# Editing an antibody against a Bacteroidota copper chaperone

The binder covered a patch of strands and adjoining loops on a copper chaperone from Bacteroidota. Hydrophobic side chains lay along the strands, with charged ones nearby, an acidic loop to one side and a mostly aromatic tail at the chain's end.

Target sequence: MDALPQKTVLIFKTNIKHHDDVSVVTPLLNQTHGIHQWNVATDDVDKVLRIETFQLQADEIINLINSAGYHCEEFLY

Starting antibody Fv: VH: DVKLVESGGGLVKLGGSLKLSCAASGFAFGFIPMSWVRQTPEKRLELVAVIDPVGYEAYYPDTVKGRFTISRDNAQNTLYLQMSSLKSEDTALYYCARPPISPSTGPGYWGQGTTLTVSS VL: DVVMTQTPLSLPVSLGDQASISCRSSQSLVDSKGNNYLHWYLQKPGQSPKLLIYKASNRVSGVPDRFSGSGSGTDFTLKISRVEAEDLGVYFCSQTLQRLQTFGGGTKLEIK

Numbering runs sequentially along each chain, without an antibody numbering scheme. Nothing was measured in a lab: the structures and the effect of every edit were computer predictions.

At the start, heavy-chain CDR-H1 lay across the target's strands and CDR-H2 covered target K7, V9 and E52. CDR-H3 reached target D46 and F75, while the light chain met target D59, E73 and L76. Each round edited the incumbent, the best design up to that point.

## Round 1: heavy-chain G30T and S104K

Heavy-chain G30T and S104K together were expected to hurt. G30 had hydrogen-bonded to target R50 through its backbone, and S104 to target D46. The variant could not be placed reliably, leaving its contacts unknown. Threonine restricts the backbone more than glycine, and lysine might have been repelled by target K13, but neither effect was isolated.

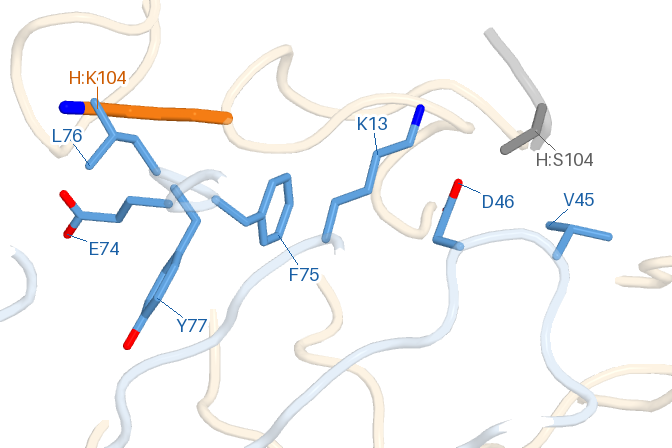
Heavy-chain S104K, laid onto the earlier pose near target K13, V45 and D46, with the old side chain gray, the new one orange and target residues blue. Here and below, any dashes link polar atoms that lie close in one sampled model; the text follows the consensus of the predictions, so the two can differ.

## Round 2: heavy-chain F31I

Heavy-chain F31I was expected to hurt badly. The phenylalanine had rested against target N39, V40, A41, V48 and R50, and no convincing pose emerged without it. Isoleucine is hydrophobic too, but shorter and branched, so the broad, flat ring probably mattered.

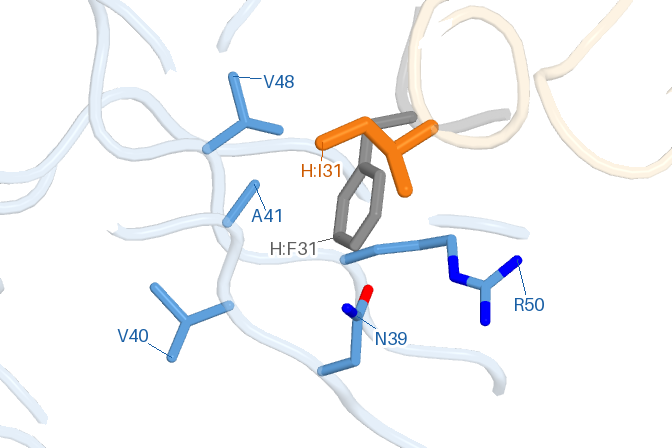
Heavy-chain F31I with target N39, V40, A41, V48 and R50.

## Round 3: heavy-chain V50Y

A large setback was expected from heavy-chain V50Y. The valine had only grazed target Y77, and the variant's placement was uncertain. Even a lightly touching position can be short of space, and tyrosine may have crowded the target or neighboring antibody residues.

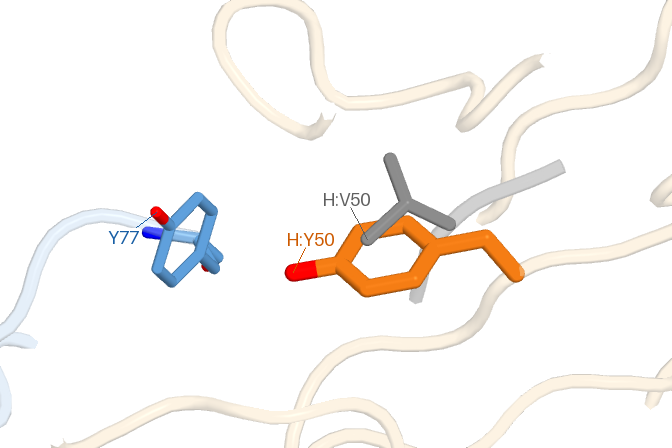
Heavy-chain V50Y with target Y77.

## Round 4: heavy-chain F31L and P33H

Pairing heavy-chain F31L with P33H was expected to hurt severely. The edits removed the ring lying on the target's strands and a proline nestled against target I11, F75 and Y77. No dependable pose resulted. Leucine lacks a flat face, and histidine is bulky and polar beside proline, so either could have been responsible.

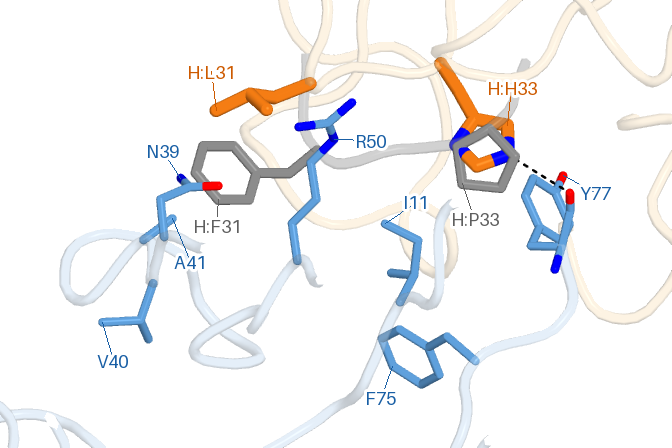
Heavy-chain F31L and P33H with target I11, N39, A41, R50, F75 and Y77.

## Round 5: heavy-chain D52E

Heavy-chain D52E was expected to do considerable harm. The aspartate had sat against target V9 and Y77, whereas the glutamate variant had no trustworthy pose. Because the charge was unchanged, the extra methylene was the likely problem, suggesting a tight fit.

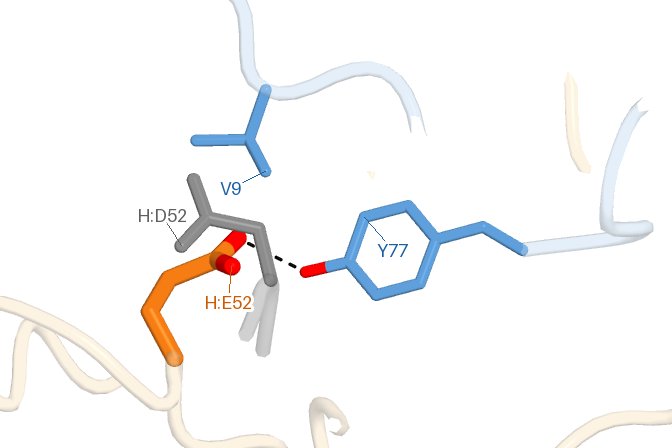
Heavy-chain D52E with target V9 and Y77.

## Round 6: heavy-chain F31W and Y56W

Together, heavy-chain F31W and Y56W were expected to hurt greatly. Y56 had lain against target K7, V9 and E52, hydrogen-bonding to both charged residues. The variant's contacts could not be established. Tryptophan kept both positions aromatic, but may have overfilled the F31 site or missed the tyrosine's hydrogen bonds.

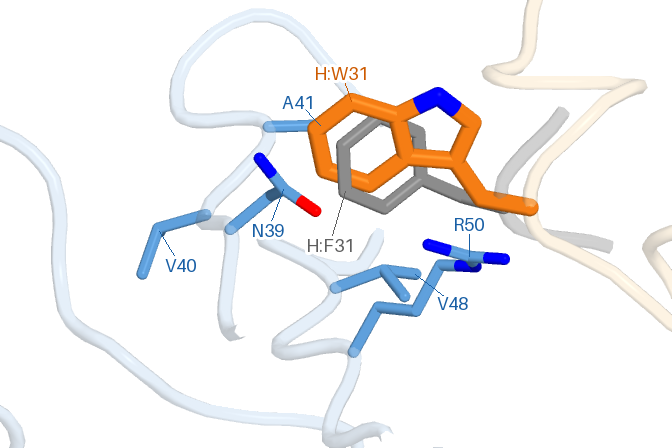
Heavy-chain F31W with target N39, V40, A41, V48 and R50.

## Round 7: heavy-chain S104E

Heavy-chain S104E was expected to help, and it entered the incumbent. Serine's hydrogen bond to target D46 gave way to a salt bridge with target K13, and heavy-chain P99 gained contact with target Y77. The glutamate also came close to the negative D46, but pairing with the lysine apparently outweighed that repulsion.

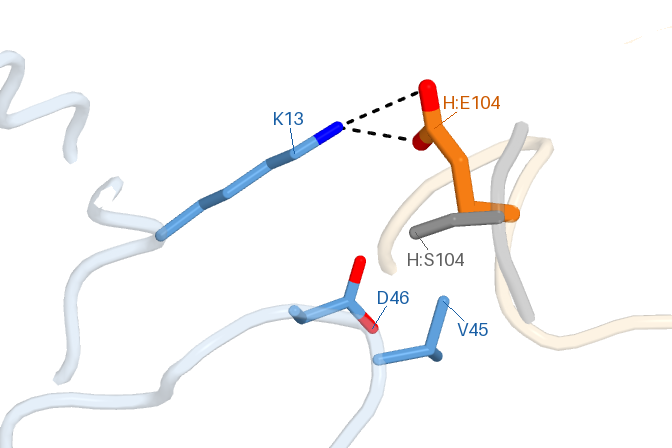
Heavy-chain S104E with target K13, V45 and D46.

## Round 8: heavy-chain Y56K and S102L

With heavy-chain Y56K and S102L, the design was expected to suffer heavily. Y56 had bonded to target K7 and E52, while S102 had touched target K13 and hydrogen-bonded to target D46. The pose became uncertain. Lysine could have been repelled by K7, and leucine's side chain cannot hydrogen-bond, but their contributions were inseparable.

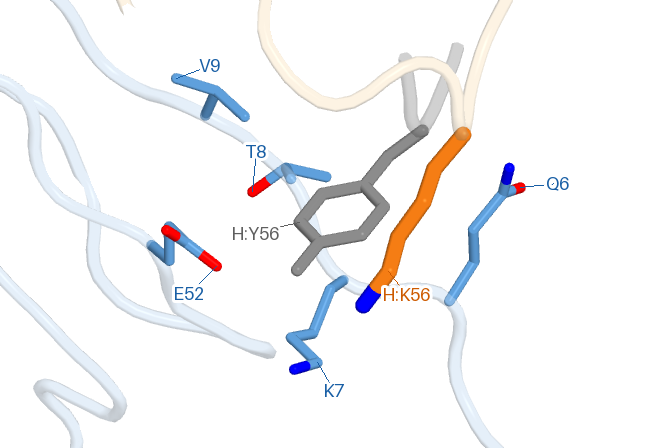
Heavy-chain Y56K, laid onto the earlier pose beside target K7, V9 and E52.

## Round 9: heavy-chain G30Q and light-chain R99G

Heavy-chain G30Q combined with light-chain R99G was expected to hurt. Q30 kept the backbone bond to target R50. Light-chain R99 had brushed target Y77, and the glycine brushed target L4 instead.

Elsewhere, heavy-chain Y56 let go of target K7, and heavy-chain V50 of target Y77. Heavy-chain E57 gained hydrogen bonds to target T8, and heavy-chain Y59 met K7. The rearrangement seemed a poor trade, though neither edit could be singled out.

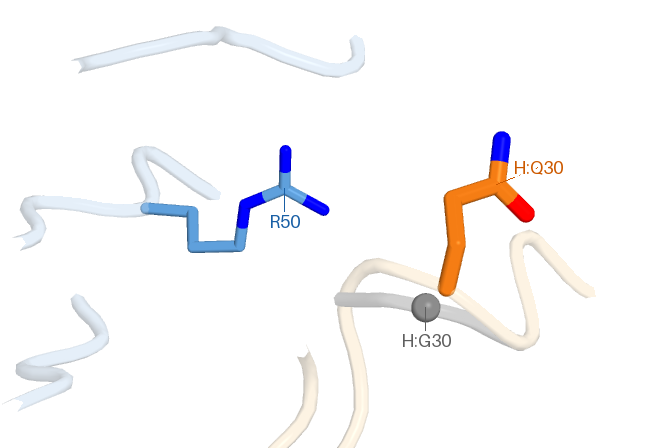
Heavy-chain G30Q with target R50.

## Round 10: heavy-chain D52Y

Heavy-chain D52Y was expected to hurt substantially. The aspartate had lain against target V9, and the tyrosine variant found no reliable placement. Both a longer acid and a neutral ring had now fared poorly here, pointing to limited room.

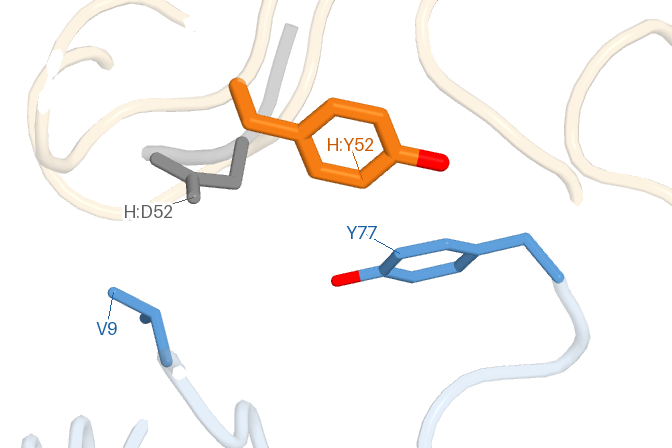
Heavy-chain D52Y with target V9 and Y77.

## Round 11: heavy-chain S102A and T105R

A steep decline was expected with heavy-chain S102A and T105R. Alanine lost the serine's hydrogen bond to target D46 and its close contact with target K13. T105 had skimmed target V45 and D46, but the arginine skimmed only V45, forming no salt bridge. Losing the serine hydroxyl was a plausible cause, although it was never tested alone.

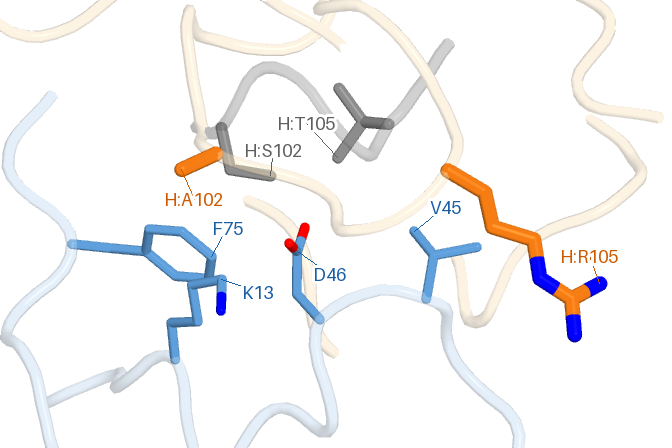
Heavy-chain S102A and T105R with target K13, V45, D46 and F75.

## Round 12: heavy-chain E57Q

Heavy-chain E57Q was expected to help and was carried forward. Glutamate had made only glancing contact with target Q6, K7 and T8, whereas glutamine hydrogen-bonded to the K7 backbone. An amide can donate a hydrogen bond and a carboxylate cannot, which may explain the gain. Heavy-chain T105 also settled against target V45, while heavy-chain V50 and P99 drew away from target Y77.

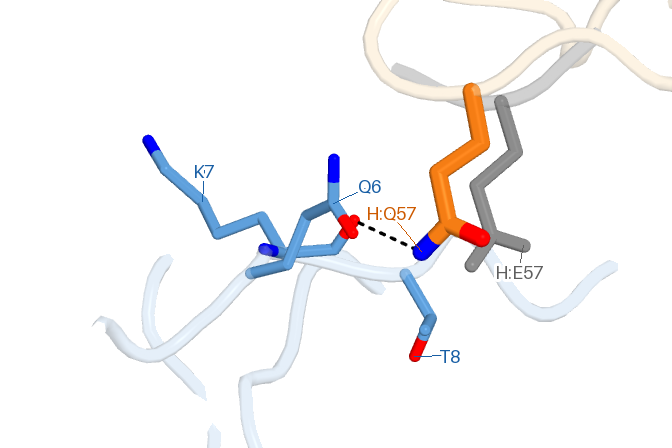
Heavy-chain E57Q with target Q6, K7 and T8.

## Round 13: heavy-chain I32R and I101F

Made together, heavy-chain I32R and I101F were expected to help, and both joined the incumbent. I32 had scarcely reached target V48, but arginine formed salt bridges with target D44 and D46. I101 had touched target D46 and F75, and phenylalanine extended that contact to target K13 and V48.

Heavy-chain R98 gave up its own bridge to D46, and heavy-chain V50 and P99 replaced heavy-chain D52 against target Y77. Charge pairing and fuller packing were both plausible benefits, so the credit belonged to the pair.

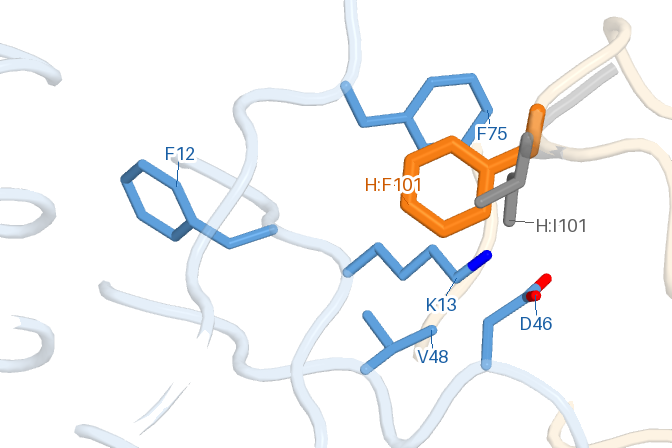
Heavy-chain I101F with target K13, D46, V48 and F75.

## Round 14: heavy-chain P33M

Heavy-chain P33M was expected to hurt sharply. Proline had fitted against target I11, F75 and Y77, but methionine retained only Y77. Other contacts went too, including the salt bridge from light-chain K55 to target E73. A long, flexible side chain probably could not reproduce the compact ring's fit.

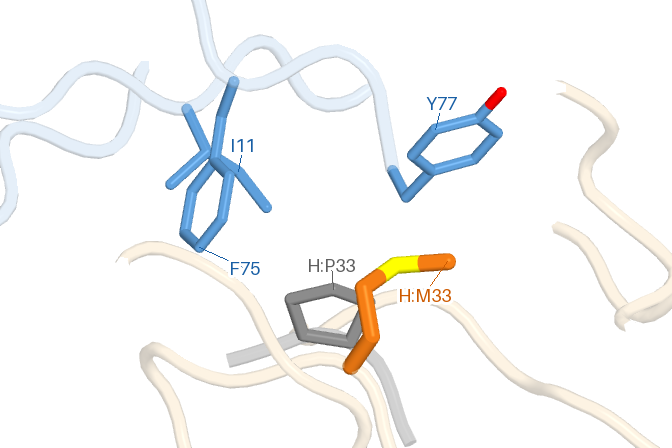
Heavy-chain P33M with target I11, F75 and Y77.

## Round 15: heavy-chain E104Y

Heavy-chain E104Y was expected to hurt. The salt bridge to target K13 disappeared, and tyrosine found no stable partner. Contacts around target Y77 were reshuffled, and heavy-chain F101 left target D46. Since this edit also removed the like charge near D46, the result supported the idea that the bridge was worth that cost.

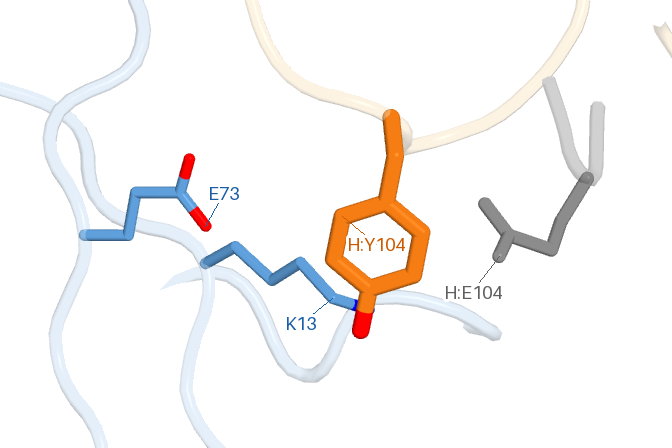
Heavy-chain E104Y with target K13 and E73, the old binder laid onto the new pose.

## Round 16: light-chain L97F

Light-chain L97F was expected to make little difference, and the incumbent stayed. Phenylalanine pressed against target L76, which leucine had only brushed. The contacts did not explain why closer packing brought no gain.

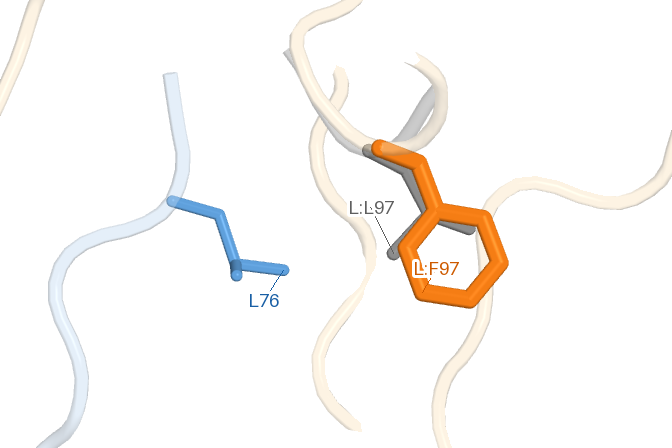
Light-chain L97F with target L76.

## Round 17: heavy-chain Q57R

No real change was expected from heavy-chain Q57R, so glutamine remained. Arginine preserved the hydrogen bond to the target K7 backbone and added packing and a backbone bond at target Q6. Both side chains are donors, and one such bond may have been enough.

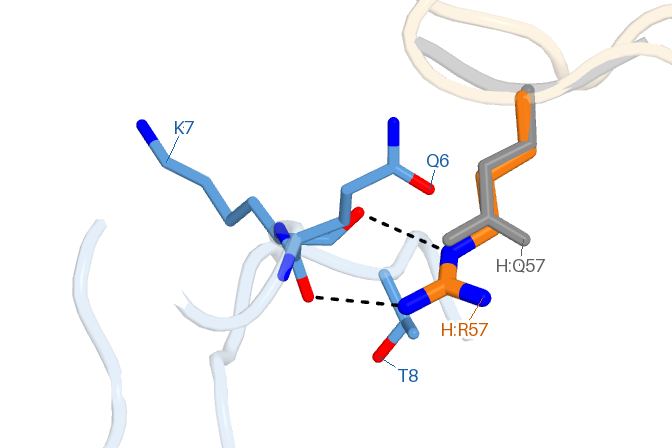
Heavy-chain Q57R with target Q6, K7 and T8.

## Round 18: heavy-chain F31D and light-chain T96R

Heavy-chain F31D with light-chain T96R was expected to hurt markedly. Aspartate hydrogen-bonded to target N39 and formed a salt bridge with target R50, but of the ring's packing it kept only target A41. Light-chain R96 bonded to the backbone of target L76, which threonine had merely grazed.

Meanwhile, heavy-chain G30 and V54 lost target R50, and heavy-chain Q57 lost target K7. The new polar bonds apparently failed to repay these losses, though the two edits were not separated.

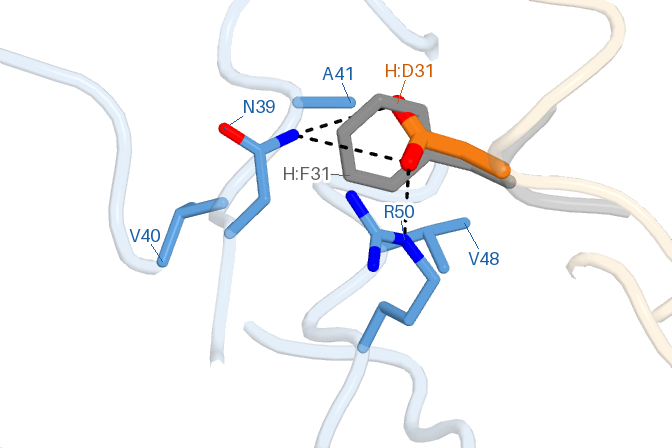
Heavy-chain F31D with target N39, V40, A41, V48 and R50.

## The final design

The best design came from round 13 and carried heavy-chain I32R, E57Q, I101F and S104E, with the light chain unchanged. It was predicted to be far better than the start, with a confidently modelled interface.

Final sequence: VH: DVKLVESGGGLVKLGGSLKLSCAASGFAFGFRPMSWVRQTPEKRLELVAVIDPVGYQAYYPDTVKGRFTISRDNAQNTLYLQMSSLKSEDTALYYCARPPFSPETGPGYWGQGTTLTVSS VL: DVVMTQTPLSLPVSLGDQASISCRSSQSLVDSKGNNYLHWYLQKPGQSPKLLIYKASNRVSGVPDRFSGSGSGTDFTLKISRVEAEDLGVYFCSQTLQRLQTFGGGTKLEIK

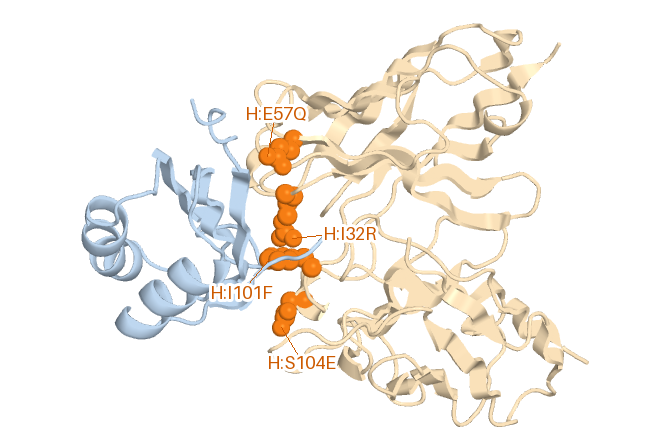
The final complex, with the target pale blue, the binder pale orange and side chains that differ from the start as orange spheres.

## What this target wants from a binder

The predictions favored closely fitted packing, mostly from the heavy chain. Heavy-chain F31 supplied a flat ring over target N39, V40, A41, V48 and R50, and P33 a compact one against target I11, F75 and Y77. Small residues suited heavy-chain 50 and 52. Heavy-chain Y56 and S102 looked worth keeping for their hydrogen bonds, although both were changed only in paired edits.

Around that packing, the predictions favored matched polar partners: an acid at heavy-chain 104 for target K13, and a donor at heavy-chain 57 for the target K7 backbone. Heavy-chain R32, facing the acidic D44 and D46, was favored jointly with F101, which reached target V48 and F75. Light-chain Y37 and K55 completed the interface at target L76 and E73.

The predictions argued against replacing the rings at heavy-chain 31 and 33, enlarging heavy-chain 50 or 52, or giving up the salt bridge to target K13.